# Substitutions in a minibinder against a four-helix bundle protein from Myxococcota

Target, a four-helix bundle protein from Myxococcota: MLRIHQTAIGLIADVAPIAAAIALHDRDLASQLRRALSSVTLNIAEGSGQIGGRRRNHYAIALGSAKEAHCALETGKAWGYIDGIPDTVRERFNAVIGTLHNCVMPKRTR

Starting minibinder, 64 residues: SRREAFLEVGLDFLLGMPPFGPFVEEARRRSSDSRDSSPSAVLDDLERNAPPFIAEAARRIQAA

Co-folded model of the target and the binder:
């Protein structure tokens, strides 16, 4: 819980210069990225103060927002606004998405 | 300049993020008071005076 919030906060620092580069070409895409990342961190914080269904709902919103933010970055790369996405940024997105997915999904029996 | 435009949009990105925004506003205010409102001066201020996670974001914008 605290770890995924720290990772999401770290993504803001990683993404800030990338978002700036995107904004020079496409302000709408950069705005989408910013709003999505804001939603991730806010909903993780909100969910961390909750239990049960309310917690799961906040984490589900955060999960969708994390996927949206990741998609916005990939879109910027596909249009050529940025040269690439650093491996560390991809890994942090995958960690946040994977952790949130596990928080939202029903428990597995193992 | 193109460099200054890049730095300015990076600051605008941080300004719209809830934990970052107030620190960006204060850094802009301090830079204006010192009569150096350039985006690099604002980022330098954030690197010196802001909490570590905000200072790191400013460093990354300036290093890019």
């Amino acid at each position: 819980m605290l770890r995924i919030h720290q990772t999401a906060i770290g993504l803001i620092a990683d993404v800030a210069p990338i978002a700036a580069a995107i904004a020079l070409h496409d302000r709408d895409l950069a705005s989408q990225l910013r709003r999505a990342l804001s939603s991730v961190t806010l909903n993780i914080a909100e969910g961390s103060g909750q239990i049960g269904g309310r917690r799961r709902n906040h984490y589900a919103i955060a999960l969708g927002s994390a996927k949206e933010a990741h998609c916005a970055l990939e879109t910027g790369k596909a249009w050529g606004y940025i040269d690439g996405i650093p491996d560390t940024v991809r890994e942090r997105f995958n960690a946040v998405i994977g952790t949130l997915h596990n928080c939202v999904m029903p428990k597995r029996t193992r | 300049s193109r460099r200054e435009a890049f730095l300015e949009v990076g600051l605008d990105f941080l300004l719209g993020m809830p934990p970052f925004g107030p620190f960006v506003e204060e850094a802009r205010r301090r830079s204006s008071d010192s009569r150096d409102s350039s985006p690099s001066a604002v980022l330098d201020d954030l690197e010196r005076n802001a909490p570590p996670f905000i200072a790191e974001a400013a460093r990354r914008i300036q290093a890019a």

The site was a largely nonpolar helical surface running from target I9 to L24, rich in alanine and flanked by target R34, L37 and S38. The binder covered it with F6, V9 and F13 of helix 1, loop residues M17 and P18, F20 of helix 2, and F53, A57, R60 and I61 of helix 4.

All structures and effects on binding were computed rather than measured. Each variant was built from and compared with the best design so far, called the reference.

## 1. F6L

With F6L introduced, the prediction was impaired binding. Binder F6 had rested against target P17, A20, A21 and L24. The variant could not be placed confidently on the target, so any loss of packing from the smaller side chain remained an inference.

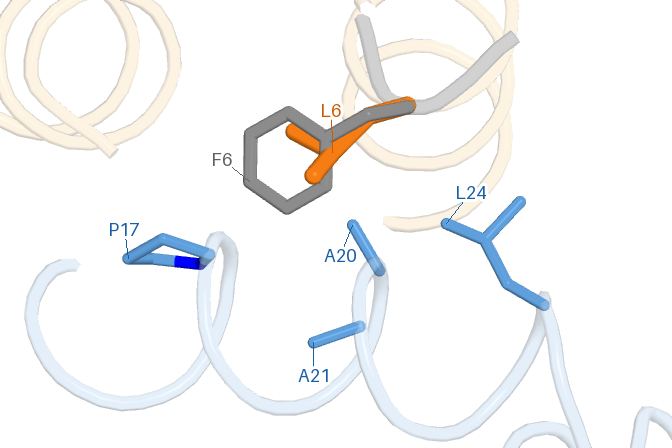
F6L is shown with the old side chain in gray, the new one in orange, and target P17, A20, A21 and L24 in blue. These views use one predicted model apiece and draw its polar contacts as dashes; the discussion ignores those that don't recur across predictions.

## 2. A57V

Predicted binding went down with A57V. Binder A57 had sat against target A13, and no reliable arrangement emerged with valine. A close approach between the two helices may have left too little room for a branched side chain.

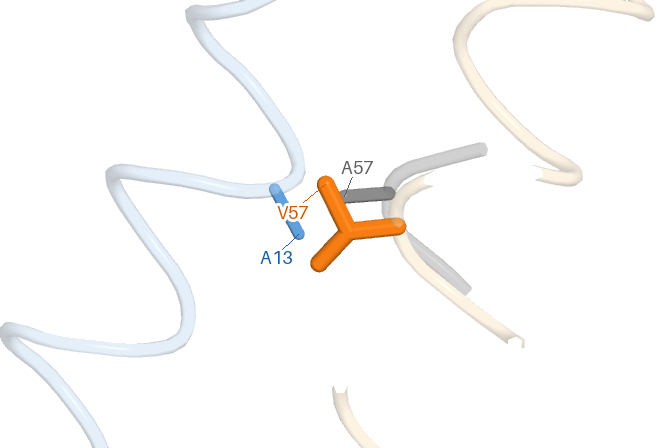
A57V is shown beside target A13.

## 3. G16W

In modelled binding, the G16W variant was essentially unchanged. Binder G16, in helix 1, had only grazed target R34 and S38. Tryptophan lay against R34, but binder V9 lost contact with target A23, and the starting design remained the reference.

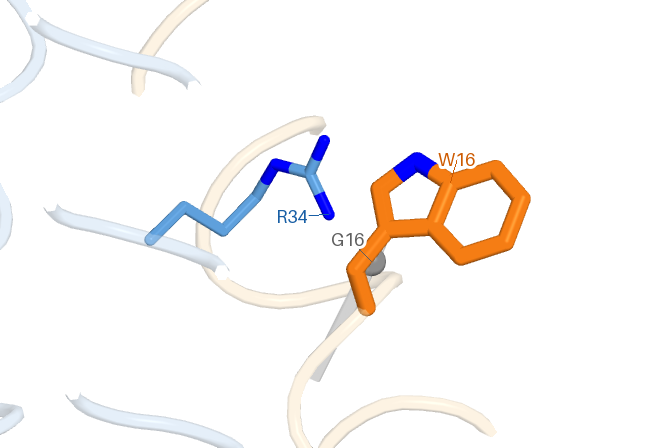
G16W is shown beside target R34.

## 4. R60K

R60K amounted to a predicted gain for binding. Lysine preserved the salt bridge to target D14 and the contact with P17, while its other packing shifted from D14 to A13. Binder M17 also reached target R34. The like charge of target R92 remained nearby, so a better fit of the shorter side chain seemed likelier than relief of repulsion. This variant became the reference.

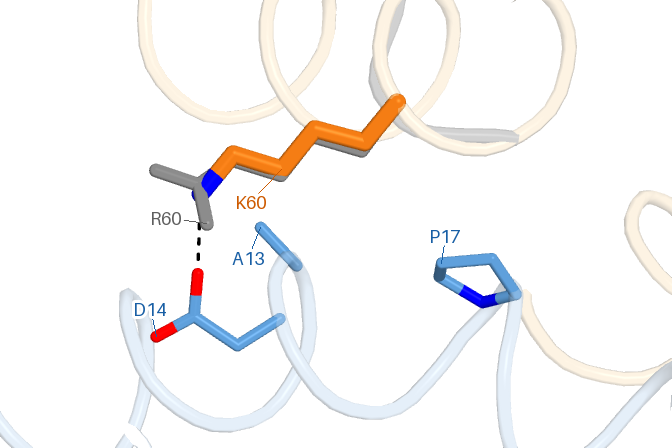
R60K is shown with target A13, D14 and P17.

## 5. F6L

When F6L was introduced alongside K60, binding was again predicted to suffer. Leucine held target A20, A21 and L24 but missed P17, suggesting that it could not span the patch covered by the ring. Binder I61 also lost target P17, and binder V9 lost target A23.

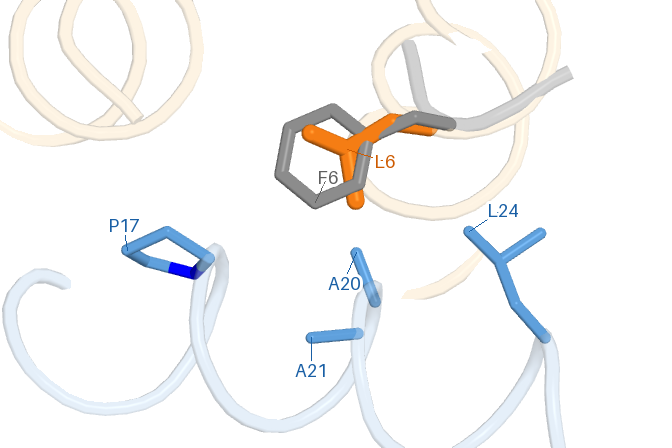
F6L is shown with target P17, A20, A21 and L24.

## 6. F13M

Predicted binding fell sharply with F13M. Binder F13 had lain against target A16, A19 and R34, whereas the variant had no dependable placement. Flexible methionine, although nonpolar, probably could not replace a broad, rigid ring.

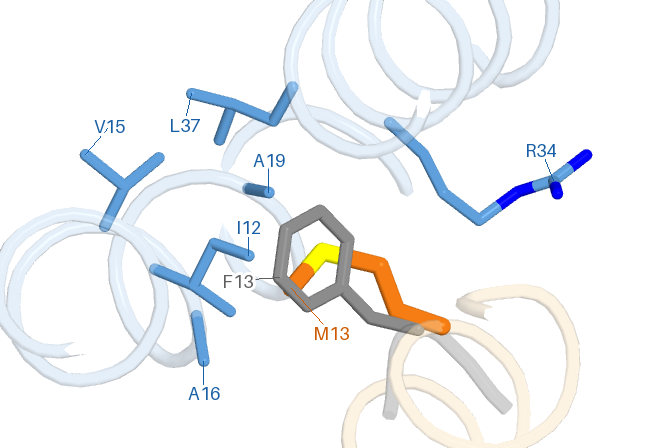
F13M is shown with target I12, V15, A16, A19, R34 and L37.

## 7. K60H

In terms of computed binding, the K60H variant was impaired. Histidine formed a hydrogen bond to the backbone of target A13 and touched D14 and P17, but the salt bridge to D14 disappeared, as did the contact of binder V9 with target A23. A mostly neutral side chain was presumably a poorer partner for aspartate.

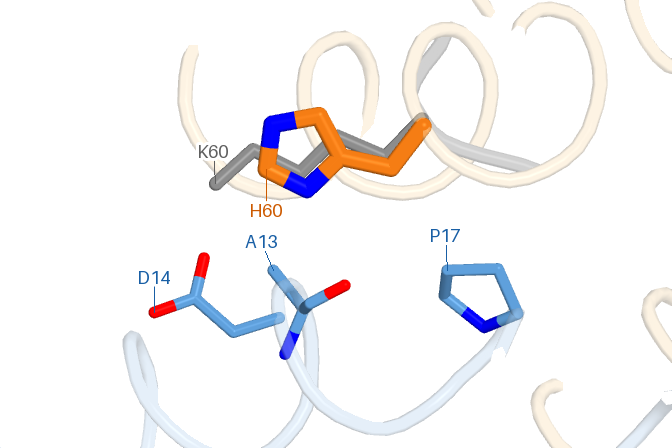
K60H is shown with target A13, D14 and P17.

## 8. P19E

P19E represented a gain in predicted binding. In the binder loop, proline had only brushed target I9. Glutamate packed against target H5 and I9 and formed hydrogen bonds to H5 and T41, plausibly anchoring the loop at a polar edge of the site. Binder R2 also gained target L24, and binder F13 gained target V15 and L37. The substitution was carried forward.

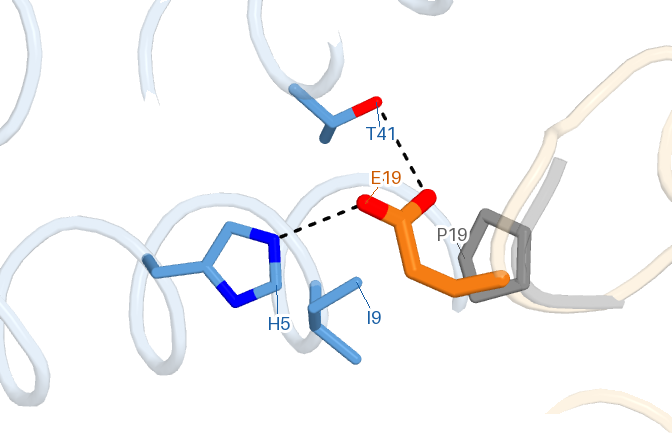
P19E is shown with target H5, I9 and T41.

## 9. D12Q

With D12Q in place, the prediction was weaker binding. Both side chains at this helix 1 position made only marginal contact with target R34. Binder P18 gained target L42 while binder R2 lost target L24, an exchange that did not clearly explain the result.

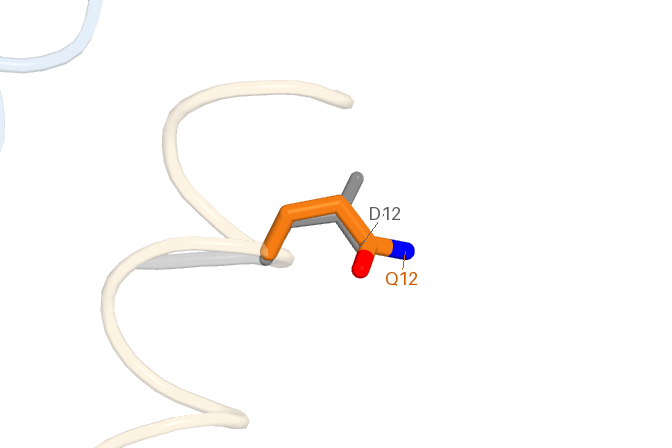
D12Q is shown with no target residue close enough to be drawn.

## 10. F6Y

Modelled binding declined with F6Y. Tyrosine retained target P17, A20 and L24 but lost A21. An aromatic ring alone was therefore insufficient, perhaps because the added hydroxyl fitted poorly on this nonpolar patch.

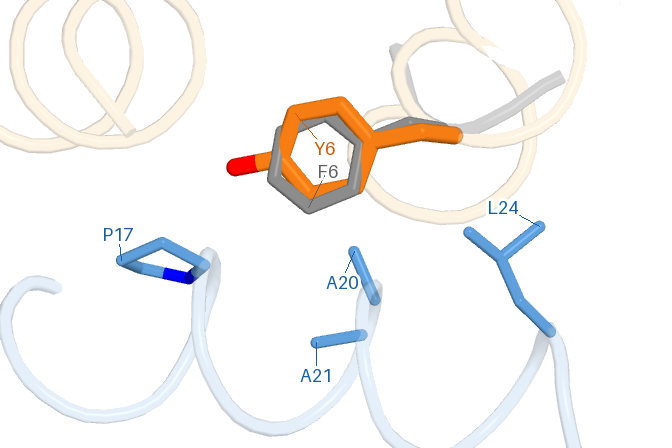
F6Y is shown with target P17, A20, A21 and L24.

## 11. F6T

As for predicted binding, the F6T variant was severely impaired. Threonine merely skimmed target A20 and L24 and missed P17 and A21, probably being too short and polar for the patch. Binder R2, V9 and F13 lost target L24, A23 and L37, respectively, although binder P18 gained target L42.

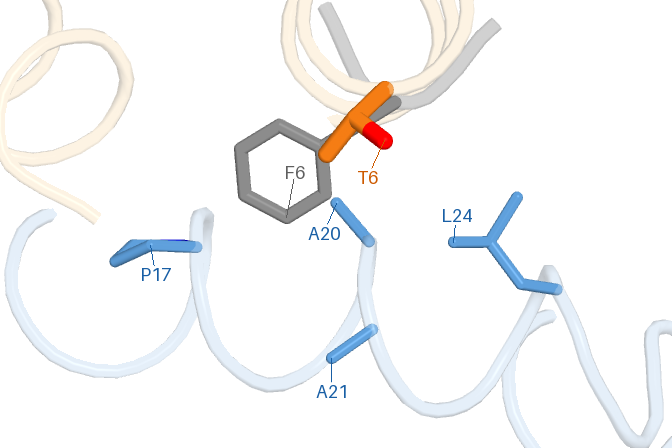
F6T is shown with target P17, A20, A21 and L24.

## 12. A57W

A57W was a large predicted loss for binding. Where alanine had fitted against target A13, tryptophan left the complex without a trustworthy model. Together with A57V, this suggested a tight space in which greater bulk cost more.

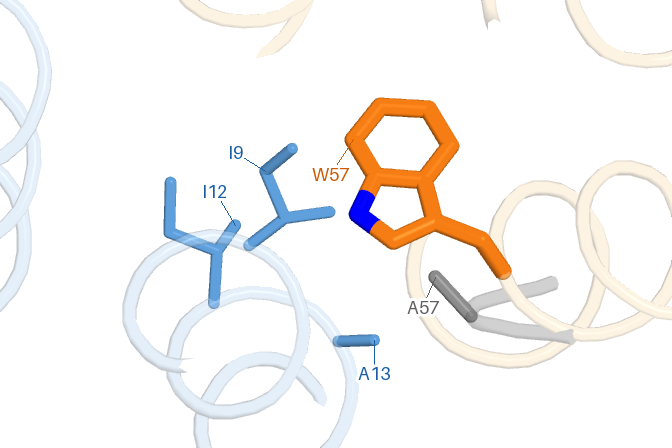
A57W is shown with target I9, I12 and A13.

## 13. F20M

When F20M was introduced, binding was expected to be far weaker. In the reference, binder F20 had covered target I9 and I12, but methionine kept only I12. Binder F13 also lost target V15 and L37, and binder R2 lost target L24, so the ring may have helped to seat the wider interface.

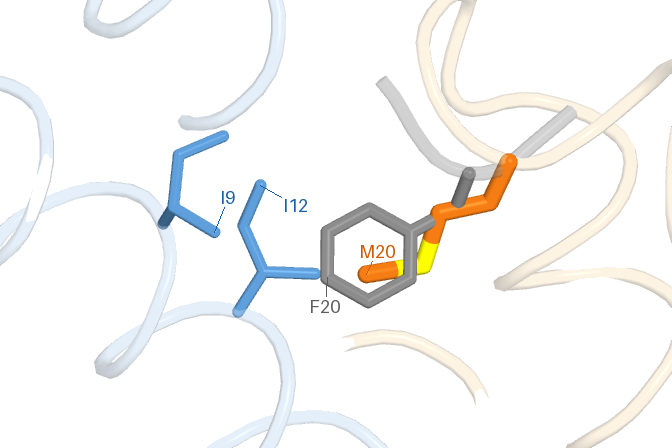
F20M is shown with target I9 and I12.

## 14. I54V

Predicted binding went up with I54V. Neither residue at this helix 4 position touched the target consistently, and binder F13 lost target V15. The contacts did not explain the gain, although altered packing within the binder was a possibility. This variant became the reference.

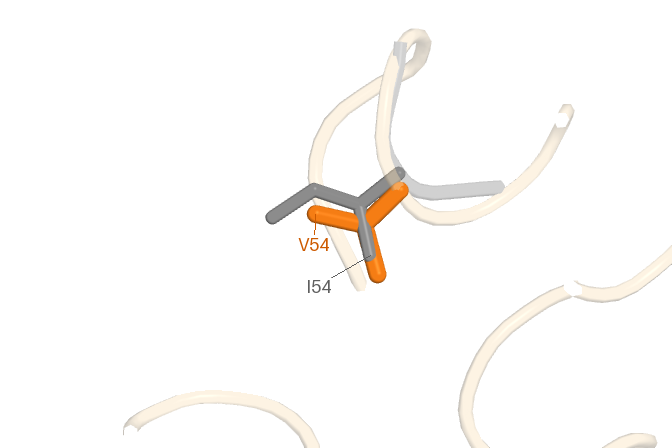
I54V is shown with no target residue close enough to be drawn.

## 15. F13Q

In computed binding, the F13Q variant was greatly weakened. The binder ring had contacted target I12, A16, A19, R34 and L37, and with glutamine no binding mode could be assigned with confidence. As with methionine, the loss of a large, flat nonpolar surface was the likely cause.

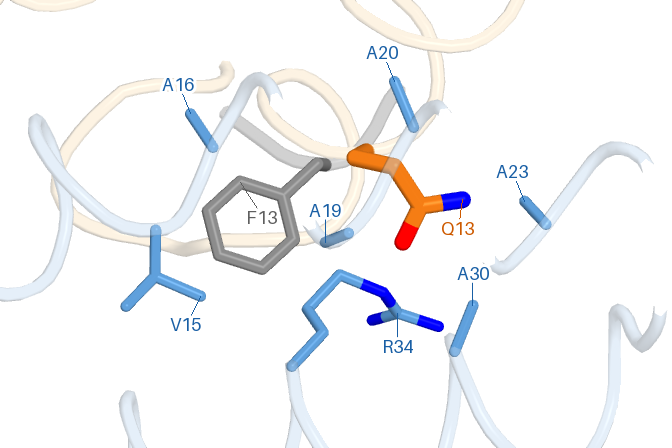
F13Q is shown with nearby target residues, including A16, A19 and R34.

## 16. V9A

V9A counted as a predicted gain for binding. Alanine kept the contact with target A20 and gave up A23, while binder F13 regained target V15. The smaller side chain may have let helix 1 settle more favorably. The substitution joined the reference.

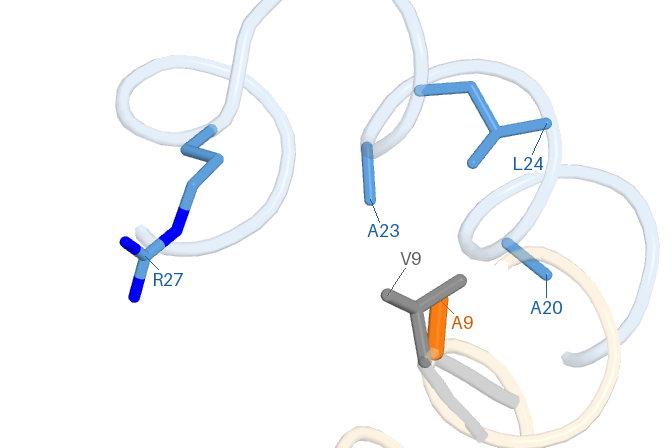
V9A is shown with target A20, A23, L24 and R27.

## 17. R2E

With R2E introduced, the prediction was no appreciable change in binding. Binder R2 had leaned on target L24, which glutamate scarcely reached. Neither that contact nor the positive charge appeared essential, and the reference kept arginine.

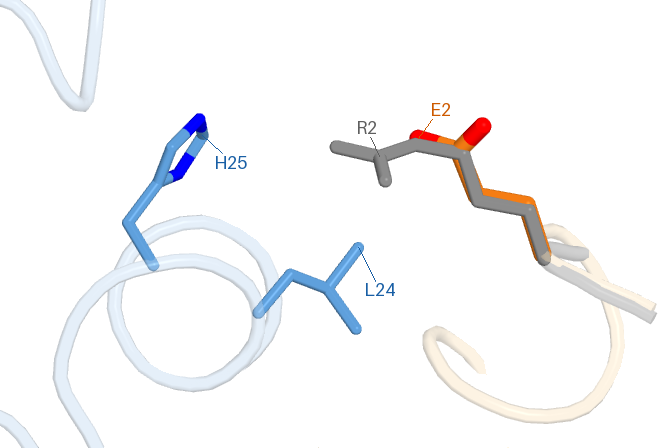
R2E is shown with target L24 and H25.

## 18. K60R

Modelled binding stayed about level with K60R. Arginine kept target A13, P17 and the D14 salt bridge, added packing against D14 and came near the like charge of target R92. The advantage of lysine in variant 4 thus seemed to depend on the surrounding sequence. Lysine was retained.

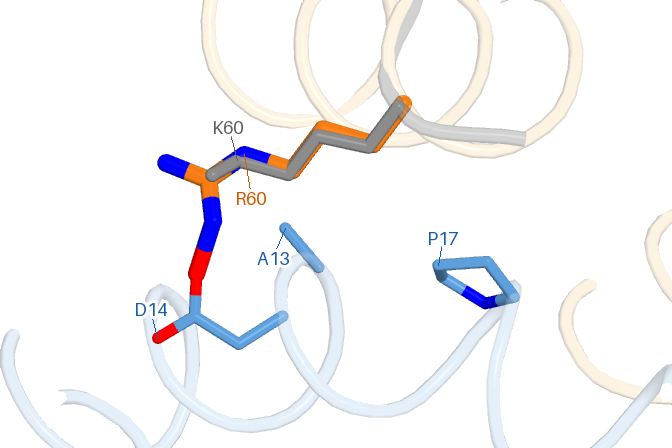
K60R is shown with target A13, D14 and P17.

## The resulting design and the target's preferences

The best design carried V9A, P19E, I54V and R60K. Its predicted binding was far better than that of the start, and its interface was modelled with confidence.

Final sequence: SRREAFLEAGLDFLLGMPEFGPFVEEARRRSSDSRDSSPSAVLDDLERNAPPFVAEAARKIQAA

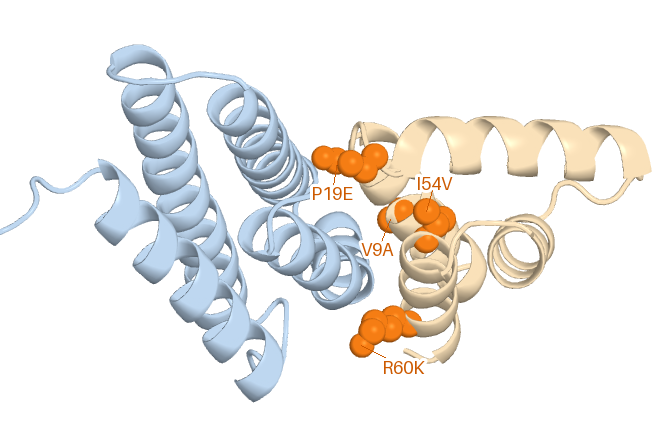
The final complex is shown with the target in pale blue, the binder in pale orange, and side chains that differ from the start as orange spheres.

The predictions favored an interface carried by phenylalanines at binder positions 6, 13 and 20. F6 covered target P17, A20, A21 and L24, F13 spanned the surface from target I12 and A19 to R34 and L37, and F20 lay on target I9 and I12. Binder M17, F53 and I61 added nonpolar contacts but were not varied. Around these, the models preferred alanine at binder positions 9 and 57, opposite target alanines, glutamate at position 19 for hydrogen bonds to target H5 and T41, and lysine or arginine at position 60 to pair with target D14. Valine at binder position 54 and aspartate at 12 were also favored, for reasons the contacts left open.

The predictions argued against replacing any of the three key phenylalanines, even with the similar residues tried, against adding bulk at binder position 57, and against giving up the positive charge at position 60.